User: How does a minibinder grip a surface where flexible methionines and aromatic rings lie among positively charged side chains? My target is a TfoX N-terminal domain-containing protein from Actinomycetota.

Target: MGYDVDLADRLRAQLSRSGEPFIERAMFGGLGFMLGGHMAVAASGAGGLLLRCAPDDTEARTEASGVERFEMRGRPMNGWLHVSREVVADDEALARWVAVGTSYAAGLPPKTGEA

Starting binder: HHLSPEIRREYEEVRKEAERIKRLARRDRSKKGSKYVAKELIKTTKKFKKVAKKASDKELVGAAKELISEAKKHADDPGVVDVFIDFLLDFLNQ

Co-folded model of the target and the binder:
């Protein structure tokens, strides 16, 4: 029904420690964390971590245990990964996968600077 | 041949509309601008849904319905609307 509040709190804590500005946005039953107008990571409504990555890196990253392409209605989405709750239960693993999403989003042109 | 040439053309026309909407979204980041973009996105996603119905693609029909519902809920949030535009384009580029 809603997103994993514990995971969301952990994401918020990690992003706050990094010092980069972020905004929270609820969508699709999850809670997304936006950097520079780009979603970097989210607490998925289905559980686990959703994150952005370079589209060309998507397949390679699914070789890690508990990591799959994000699918919407059976359609895999290039550039989006889902990491299982079991993997991200470990704080070190969560930080590693969050860094993938935030590093990708930080490399995109900031949308808030367009004005 | 899973997709007829006509259906492929119809998806391509929707894709062009979605790309225009993406460019429009970058021009006005206000709540008023976001609501306008969201309305355009909903119209285009409804066209996408019609094409998916013609193609008998039940999963894309479901995705379109969900996207329309979310776009209505978050119409005044340009950051969220941007994500929805990207999802539509990703469906269209498959």
């Amino acid at each position: 029904m809603g997103y994993d509040v514990d995971l969301a709190d952990r994401l918020r804590a990690q992003l706050s420690r990094s010092g980069e500005p972020f905004i929270e946005r609820a969508m699709f039953g999850g809670l997304g964390f936006m950097l520079g107008g780009h979603m970097a990571v989210a607490a998925s409504g289905a559980g686990g971590l959703l994150l952005r990555c370079a589209p060309d890196d998507t397949e390679a990253r699914t070789e890690a245990s508990g990591v799959e392409r994000f699918e919407m209605r059976g359609r895999p989405m290039n550039g989006w990964l889902h990491v299982s709750r079991e993997v991200v239960a470990d704080d070190e693993a969560l930080a590693r996968w969050v860094a993938v999403g935030t590093s990708y989003a930080a490399g995109l042109p900031p949308k808030t600077g367009e004005a | 041949h899973h997709l007829s040439p006509e259906i492929r053309r119809e998806y391509e026309e929707v894709r062009k509309e979605a790309e225009r909407i993406k460019r429009l979204a970058r021009r006005d980041r206000s709540k008023k601008g976001s609501k306008y973009v969201a309305k355009e996105l909903i119209k285009t996603t409804k066209k996408f849904k019609k094409v998916a119905k013609k193609a008998s693609d039940k999963e894309l029909v479901g995705a379109a319905k969900e996207l329309i519902s979310e776009a209505k809920k978050h119409a005044d949030d340009p950051g969220v609307v941007d994500v929805f535009i990207d999802f539509l384009l990703d469906f269209l580029n498959q």

Expert: It has to cover the oily groups while accommodating the charges. At the start, binder helix 4 lays V80, V83, F84, F87 and F91 across target M27, F28, M39, M72, M77 and W80. Binder D57, E66, D77 and D82 form salt bridges with target R75, R73, R25 and K111, respectively.

All structures and binding effects here are computed, not measured. Each variant is compared with the parent, meaning the best design so far.

User: What does E59Q do in helix 3?

Expert: It ranks about level with the parent, which stays. Binder E59 only grazes target R73 and G74, whereas glutamine rests against both and hydrogen-bonds to the R73 backbone. That closer fit to the target loop brings no clear predicted benefit.

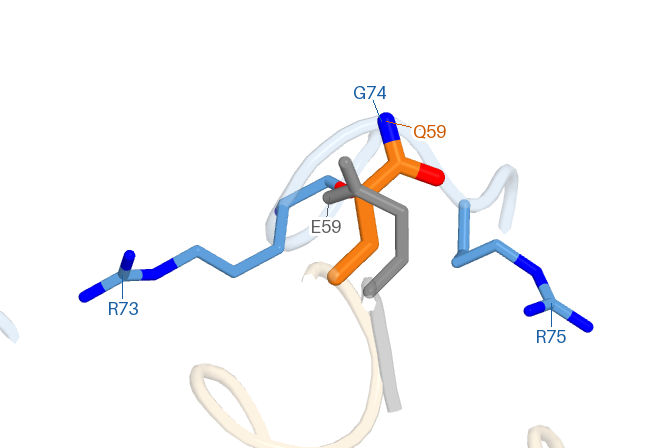
E59Q is shown with the old side chain in gray, the new one in orange, and target R73, G74 and R75 in blue. Only one of the repeated predictions is pictured each time, with dashes for its possible hydrogen bonds; the text follows the consensus of the predictions, so the two can differ.

User: And F87M in helix 4?

Expert: The ranking hardly moves, so phenylalanine stays. Its ring touches target F28, M72, M77 and W80, and methionine keeps all but M72. Binder E66 picks up that contact, which may help a flexible hydrophobic chain substitute for the ring.

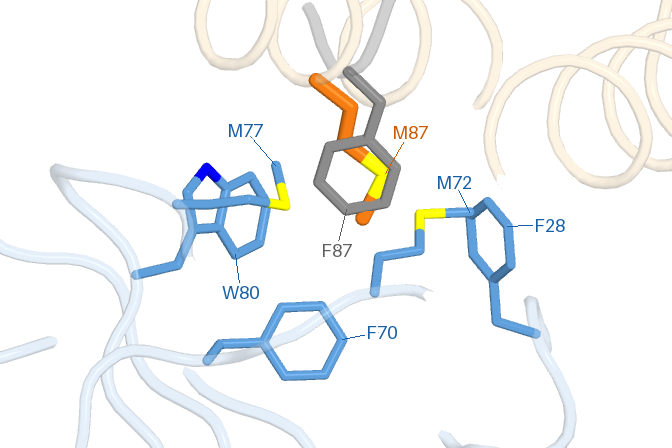
F87M is shown among target F28, F70, M72, M77 and W80.

User: How does H74R fare?

Expert: It ties with the parent and is not adopted. Binder H74, in helix 3, hydrogen-bonds to the backbone of target A26 in a strand. Arginine also carries hydrogen-bond donors and preserves that link.

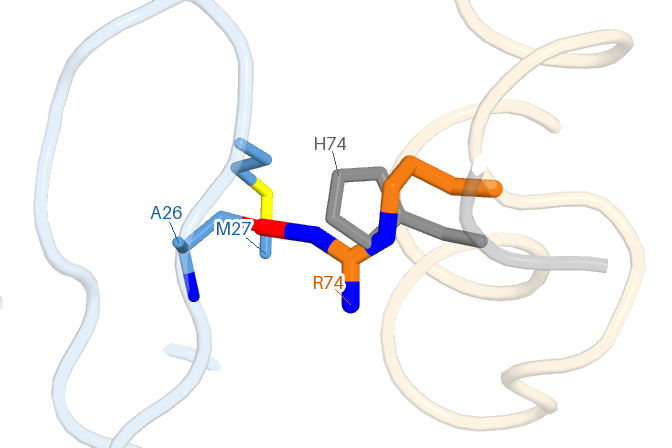
H74R appears beside target A26 and M27.

User: What about H74L?

Expert: This variant ranks lower, and histidine remains. Leucine's side chain cannot hydrogen-bond to target A26, which plausibly separates it from histidine and arginine. The prediction settles on no reliable arrangement of the complex, however, so its contacts are unknown.

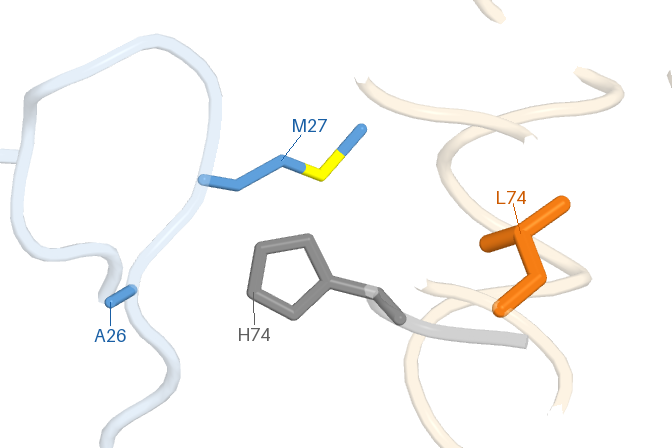
H74L is drawn with target A26 and M27.

User: What happens with F87L?

Expert: Its rank is essentially unchanged, as is the parent. Like methionine, leucine gives up target M72 but still meets F28, M77 and W80. This patch apparently accepts a hydrophobic side chain without requiring an aromatic one.

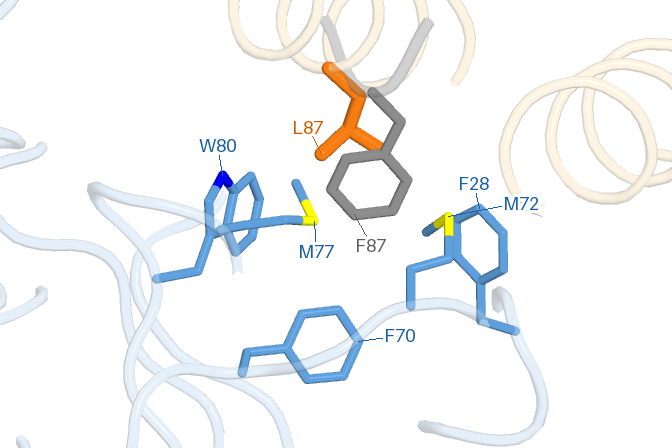
Target F28, F70, M72, M77 and W80 surround F87L.

User: And reversing a charge with E70R?

Expert: It ranks lower and is set aside. Binder E70, in helix 3, lies against target F28 and hydrogen-bonds to its backbone. Arginine retains the packing without the bond, and binder H74 also loses its bond to target A26. A likely reading is that the backbone here needs an acceptor, which glutamate supplies and arginine cannot.

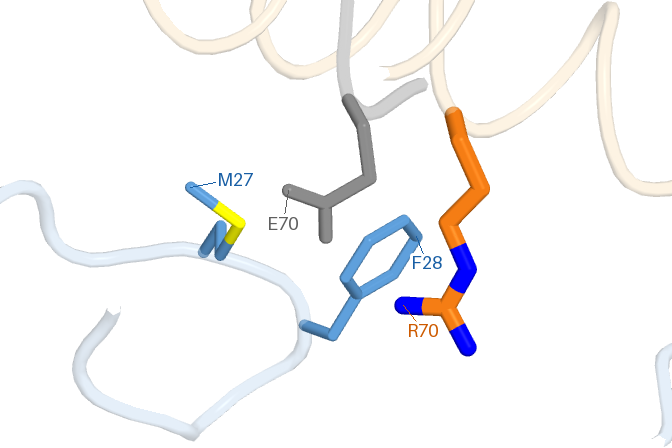
E70R is shown next to target M27 and F28.

User: What does D90T do?

Expert: D90T ranks higher and becomes the parent. Both side chains touch target M77 from helix 4, but threonine is uncharged and has a methyl group, probably better company for methionine. Packing also spreads elsewhere: binder E66 and L67 reach target M72, and binder F87 reaches target F70.

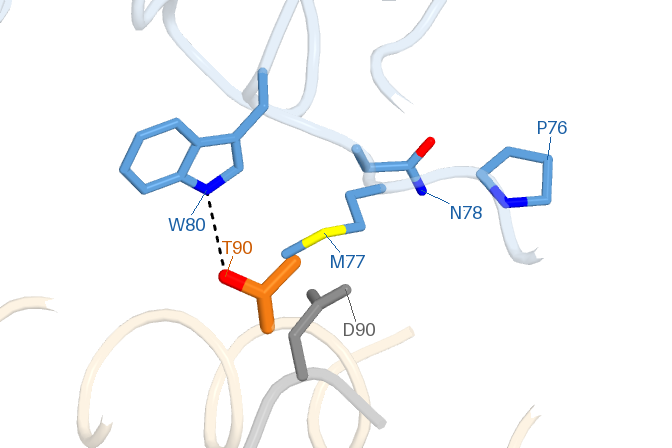
D90T appears with target P76, M77, N78 and W80.

User: How about F84T?

Expert: It ranks far higher, so the parent now carries F84T/D90T. Binder F84, in helix 4, contacts target M27 and F28, while the smaller threonine touches only F28. Meanwhile binder E70 gains target M27 and binder T90 gains target W80, although binder F87 leaves target F70. The large ring may have been crowding the interface, keeping other residues from settling against the target.

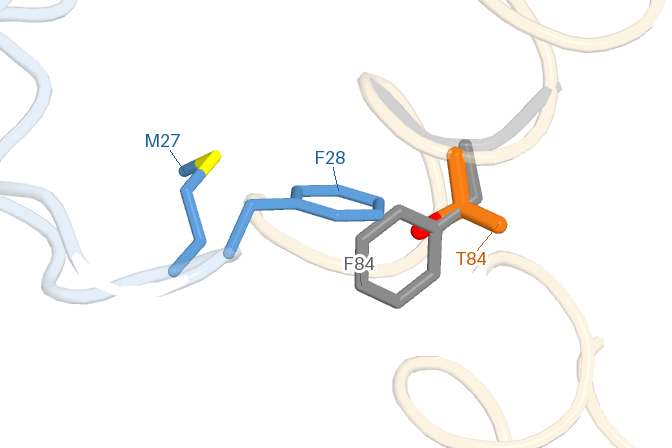
F84T is drawn beside target M27 and F28.

User: What follows from D77P, in the loop before helix 4?

Expert: The variant ranks lower, so aspartate stays. Its salt bridge to target R25 disappears, proline finds no lasting contact, and binder T84 loses target F28. Proline restricts the backbone, so it may disturb how this loop positions the following helix.

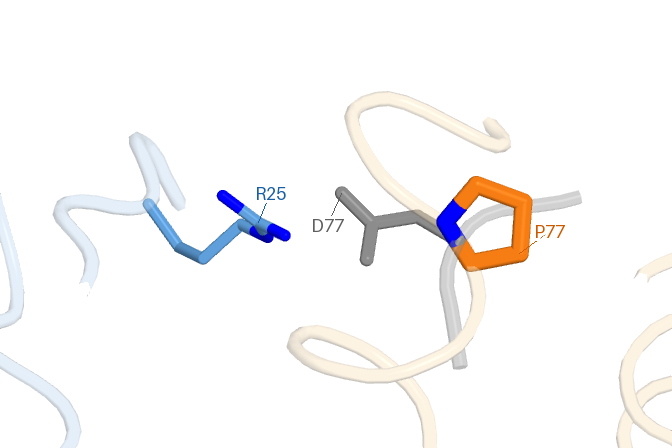
D77P is shown with target R25.

User: And E59R?

Expert: There is no real change in rank, and the parent stands. In this parent, binder E59 lies against target G74 and R75 and forms a salt bridge with R75. Arginine keeps the packing but loses the bridge, while binder F87 gains target M39. That charge pair seems dispensable.

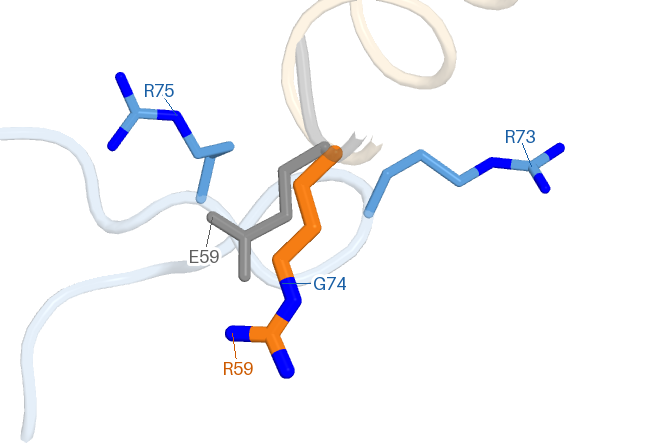
E59R appears alongside target R73, G74 and R75.

User: What does E70R do in the F84T/D90T parent?

Expert: Here it ranks far lower and is dropped. Glutamate now touches target M27 as well as F28, and arginine loses both the M27 contact and the F28 backbone bond. Binder E66, L67 and T84 all lose target F28 too, suggesting that binder E70 helps organize the packing around that ring.

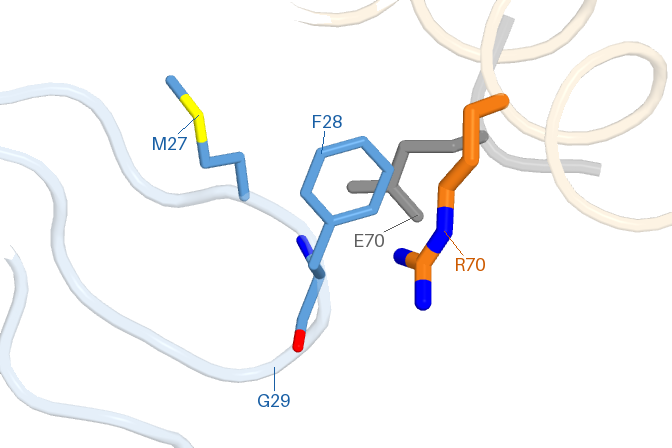
E70R is drawn with target M27, F28 and G29.

User: How does A63Y compare?

Expert: Far lower than the parent, which keeps alanine. Binder A63, in helix 3, sits against target M72. Tyrosine touches target R73 as well, but binder E59 loses its contact with target G74 and its salt bridge, and binder T90 loses target W80. The ring probably needs more room than this spot offers.

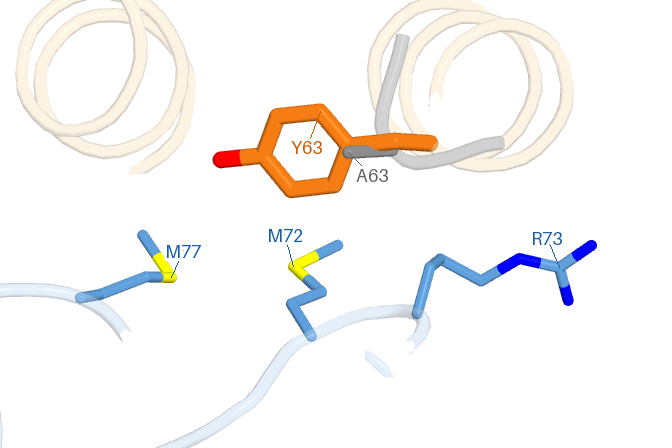
A63Y is shown near target M72, R73 and M77.

User: What about E70L?

Expert: It also ranks far lower, leaving glutamate in place. Leucine still touches target F28 but loses target M27 and the backbone bond. Salt bridges from binder R29 to target E114 and binder E59 to target R75 vanish too. With both leucine and arginine falling short, merely touching target F28 appears insufficient.

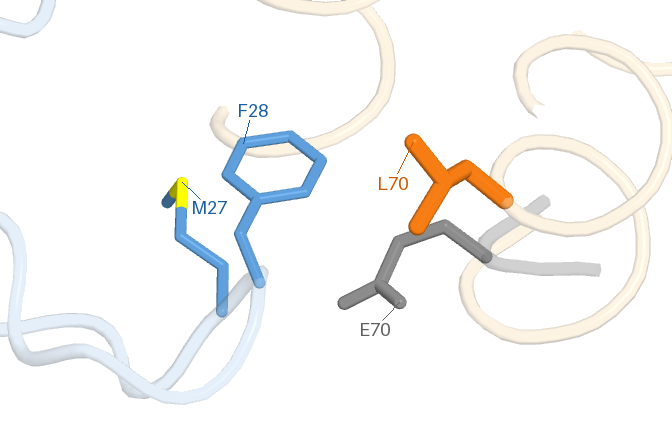
Target M27 and F28 are drawn beside E70L.

User: And E59K?

Expert: It ranks alongside the parent and is not carried forward. Lysine preserves the packing against target G74 and R75 without the salt bridge. Acidic, neutral and basic residues all fare similarly here, perhaps because their polar tips can stay in water.

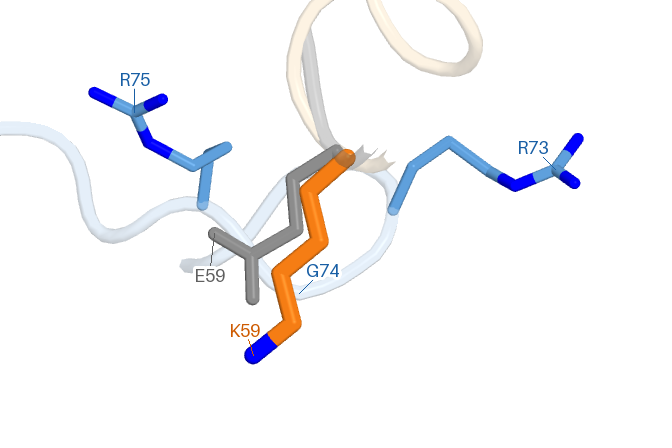
E59K appears with target R73, G74 and R75.

User: What is the effect of F91D?

Expert: The rank is lower, so phenylalanine is retained. From helix 4, its ring covers target M72, R75 and M77. Aspartate instead pairs with target R73, and the binder shifts: its R29 gains hydrogen bonds to target G37 and H38, while its D57 loses the bridge to target R75. The new polar contacts apparently cannot replace the hydrophobic cover.

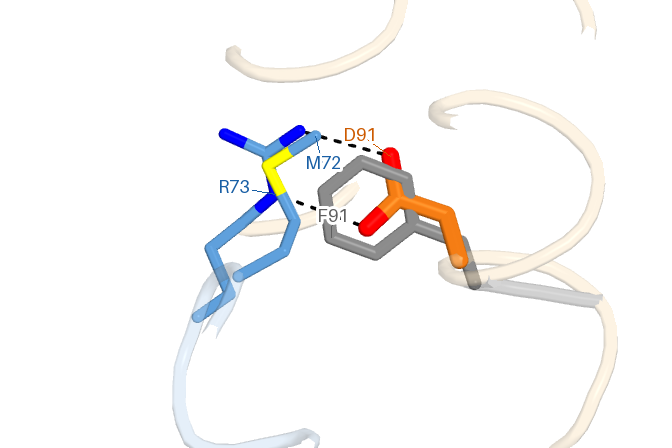
F91D is shown with target M72 and R73, with the old binder superimposed on the new pose.

User: How does D77E do?

Expert: It ranks about the same, and the parent is kept. Glutamate holds no stable contact, so the bridge to target R25 is gone, and binder V83 loses target M39. Since this is tolerated, the drop with D77P more likely reflects proline's effect on the loop than the missing bridge alone.

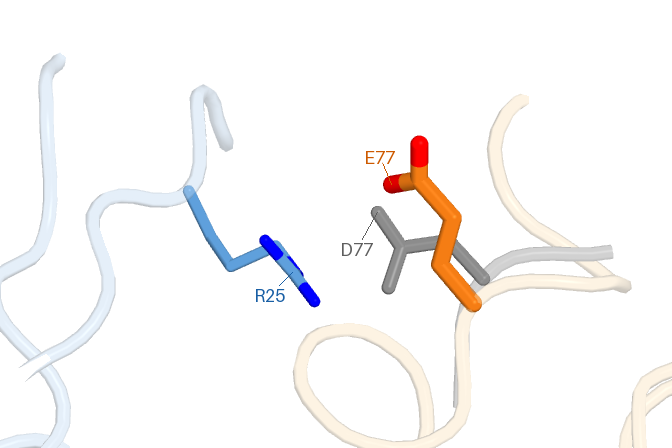
D77E is drawn near target R25.

User: And F87W?

Expert: The two rank about equally, so phenylalanine remains. Tryptophan keeps target F28, M72, M77 and W80 and extends to target M39, L50 and F70, while binder T90 loses target W80. That loss might offset the wider reach, but the contacts do not clearly explain the tie.

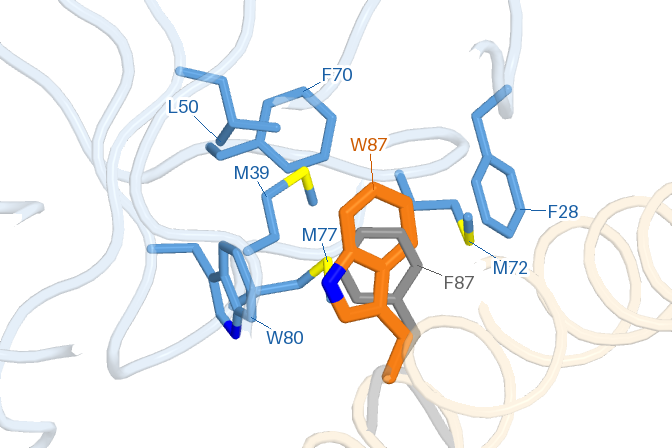
F87W is shown among target F28, M39, L50, F70, M72, M77 and W80.

User: What does G79L do?

Expert: This mutation ranks higher and joins F84T/D90T in the parent. Binder G79, early in helix 4, only brushes target M27, M34 and E114. Leucine settles against target I23, R25 and M34 in the strands and G37 in a loop. It probably covers nonpolar surface that glycine leaves open, and it may also steady the helix.

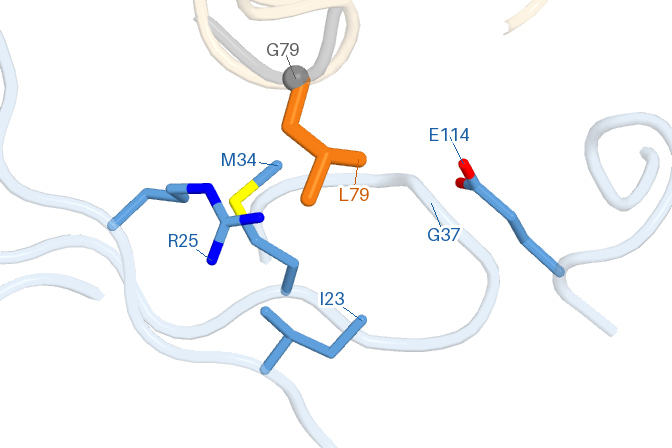
G79L appears with target I23, R25, M34, G37 and E114.

User: How about D82N?

Expert: The ranking holds steady, and the parent keeps aspartate. Binder D82, in helix 4, rests against target K111 and forms a salt bridge with it. Asparagine instead hydrogen-bonds to the backbone of target G37, seemingly an even exchange of polar contacts.

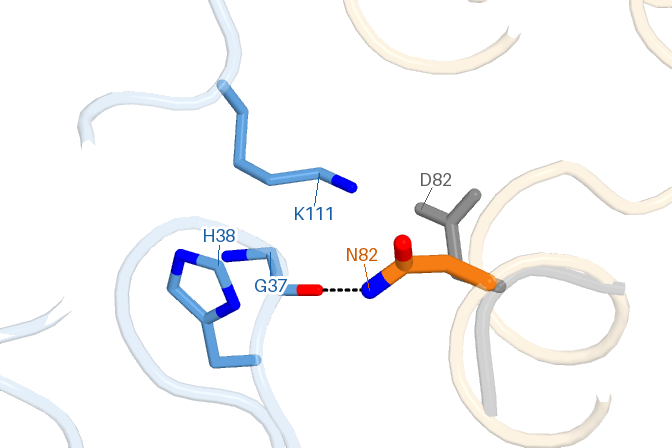
D82N is drawn beside target G37, H38 and K111.

User: Which design ranks highest overall?

Expert: The G79L/F84T/D90T variant, which ranks far higher than the start and has a confidently predicted interface.

Its sequence: HHLSPEIRREYEEVRKEAERIKRLARRDRSKKGSKYVAKELIKTTKKFKKVAKKASDKELVGAAKELISEAKKHADDPLVVDVTIDFLLTFLNQ

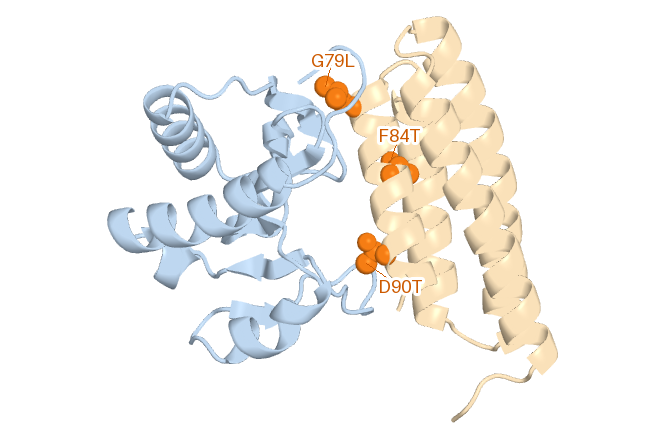
The whole complex shows the target in pale blue and the binder in pale orange, with the side chains of G79L/F84T/D90T as orange spheres.

User: So what does this target want from a binder?

Expert: The predictions favor hydrophobic cover from binder helix 4. Leucine at 79 suits the patch around target I23 and M34, and phenylalanine at 91 suits target M72 and M77. Binder position 87, facing target F28, M77 and W80, accepts phenylalanine, methionine, leucine or tryptophan. Threonine is preferred over phenylalanine at binder 84 and over aspartate at binder 90.

On helix 3, they favor small alanine at 63 and glutamate at 70, which bonds to the backbone of target F28. Histidine or arginine outranks leucine at binder 74 in the starting design, although the bond to target A26 is not among the final contacts. The salt bridges from binder 59, 77 and 82 each appear expendable.

The changes to avoid in the binder, by these predictions, are a bulky ring at 63 or 84, loss of the hydrogen-bond acceptor at 70, leucine at 74, proline at 77 and aspartate at 91.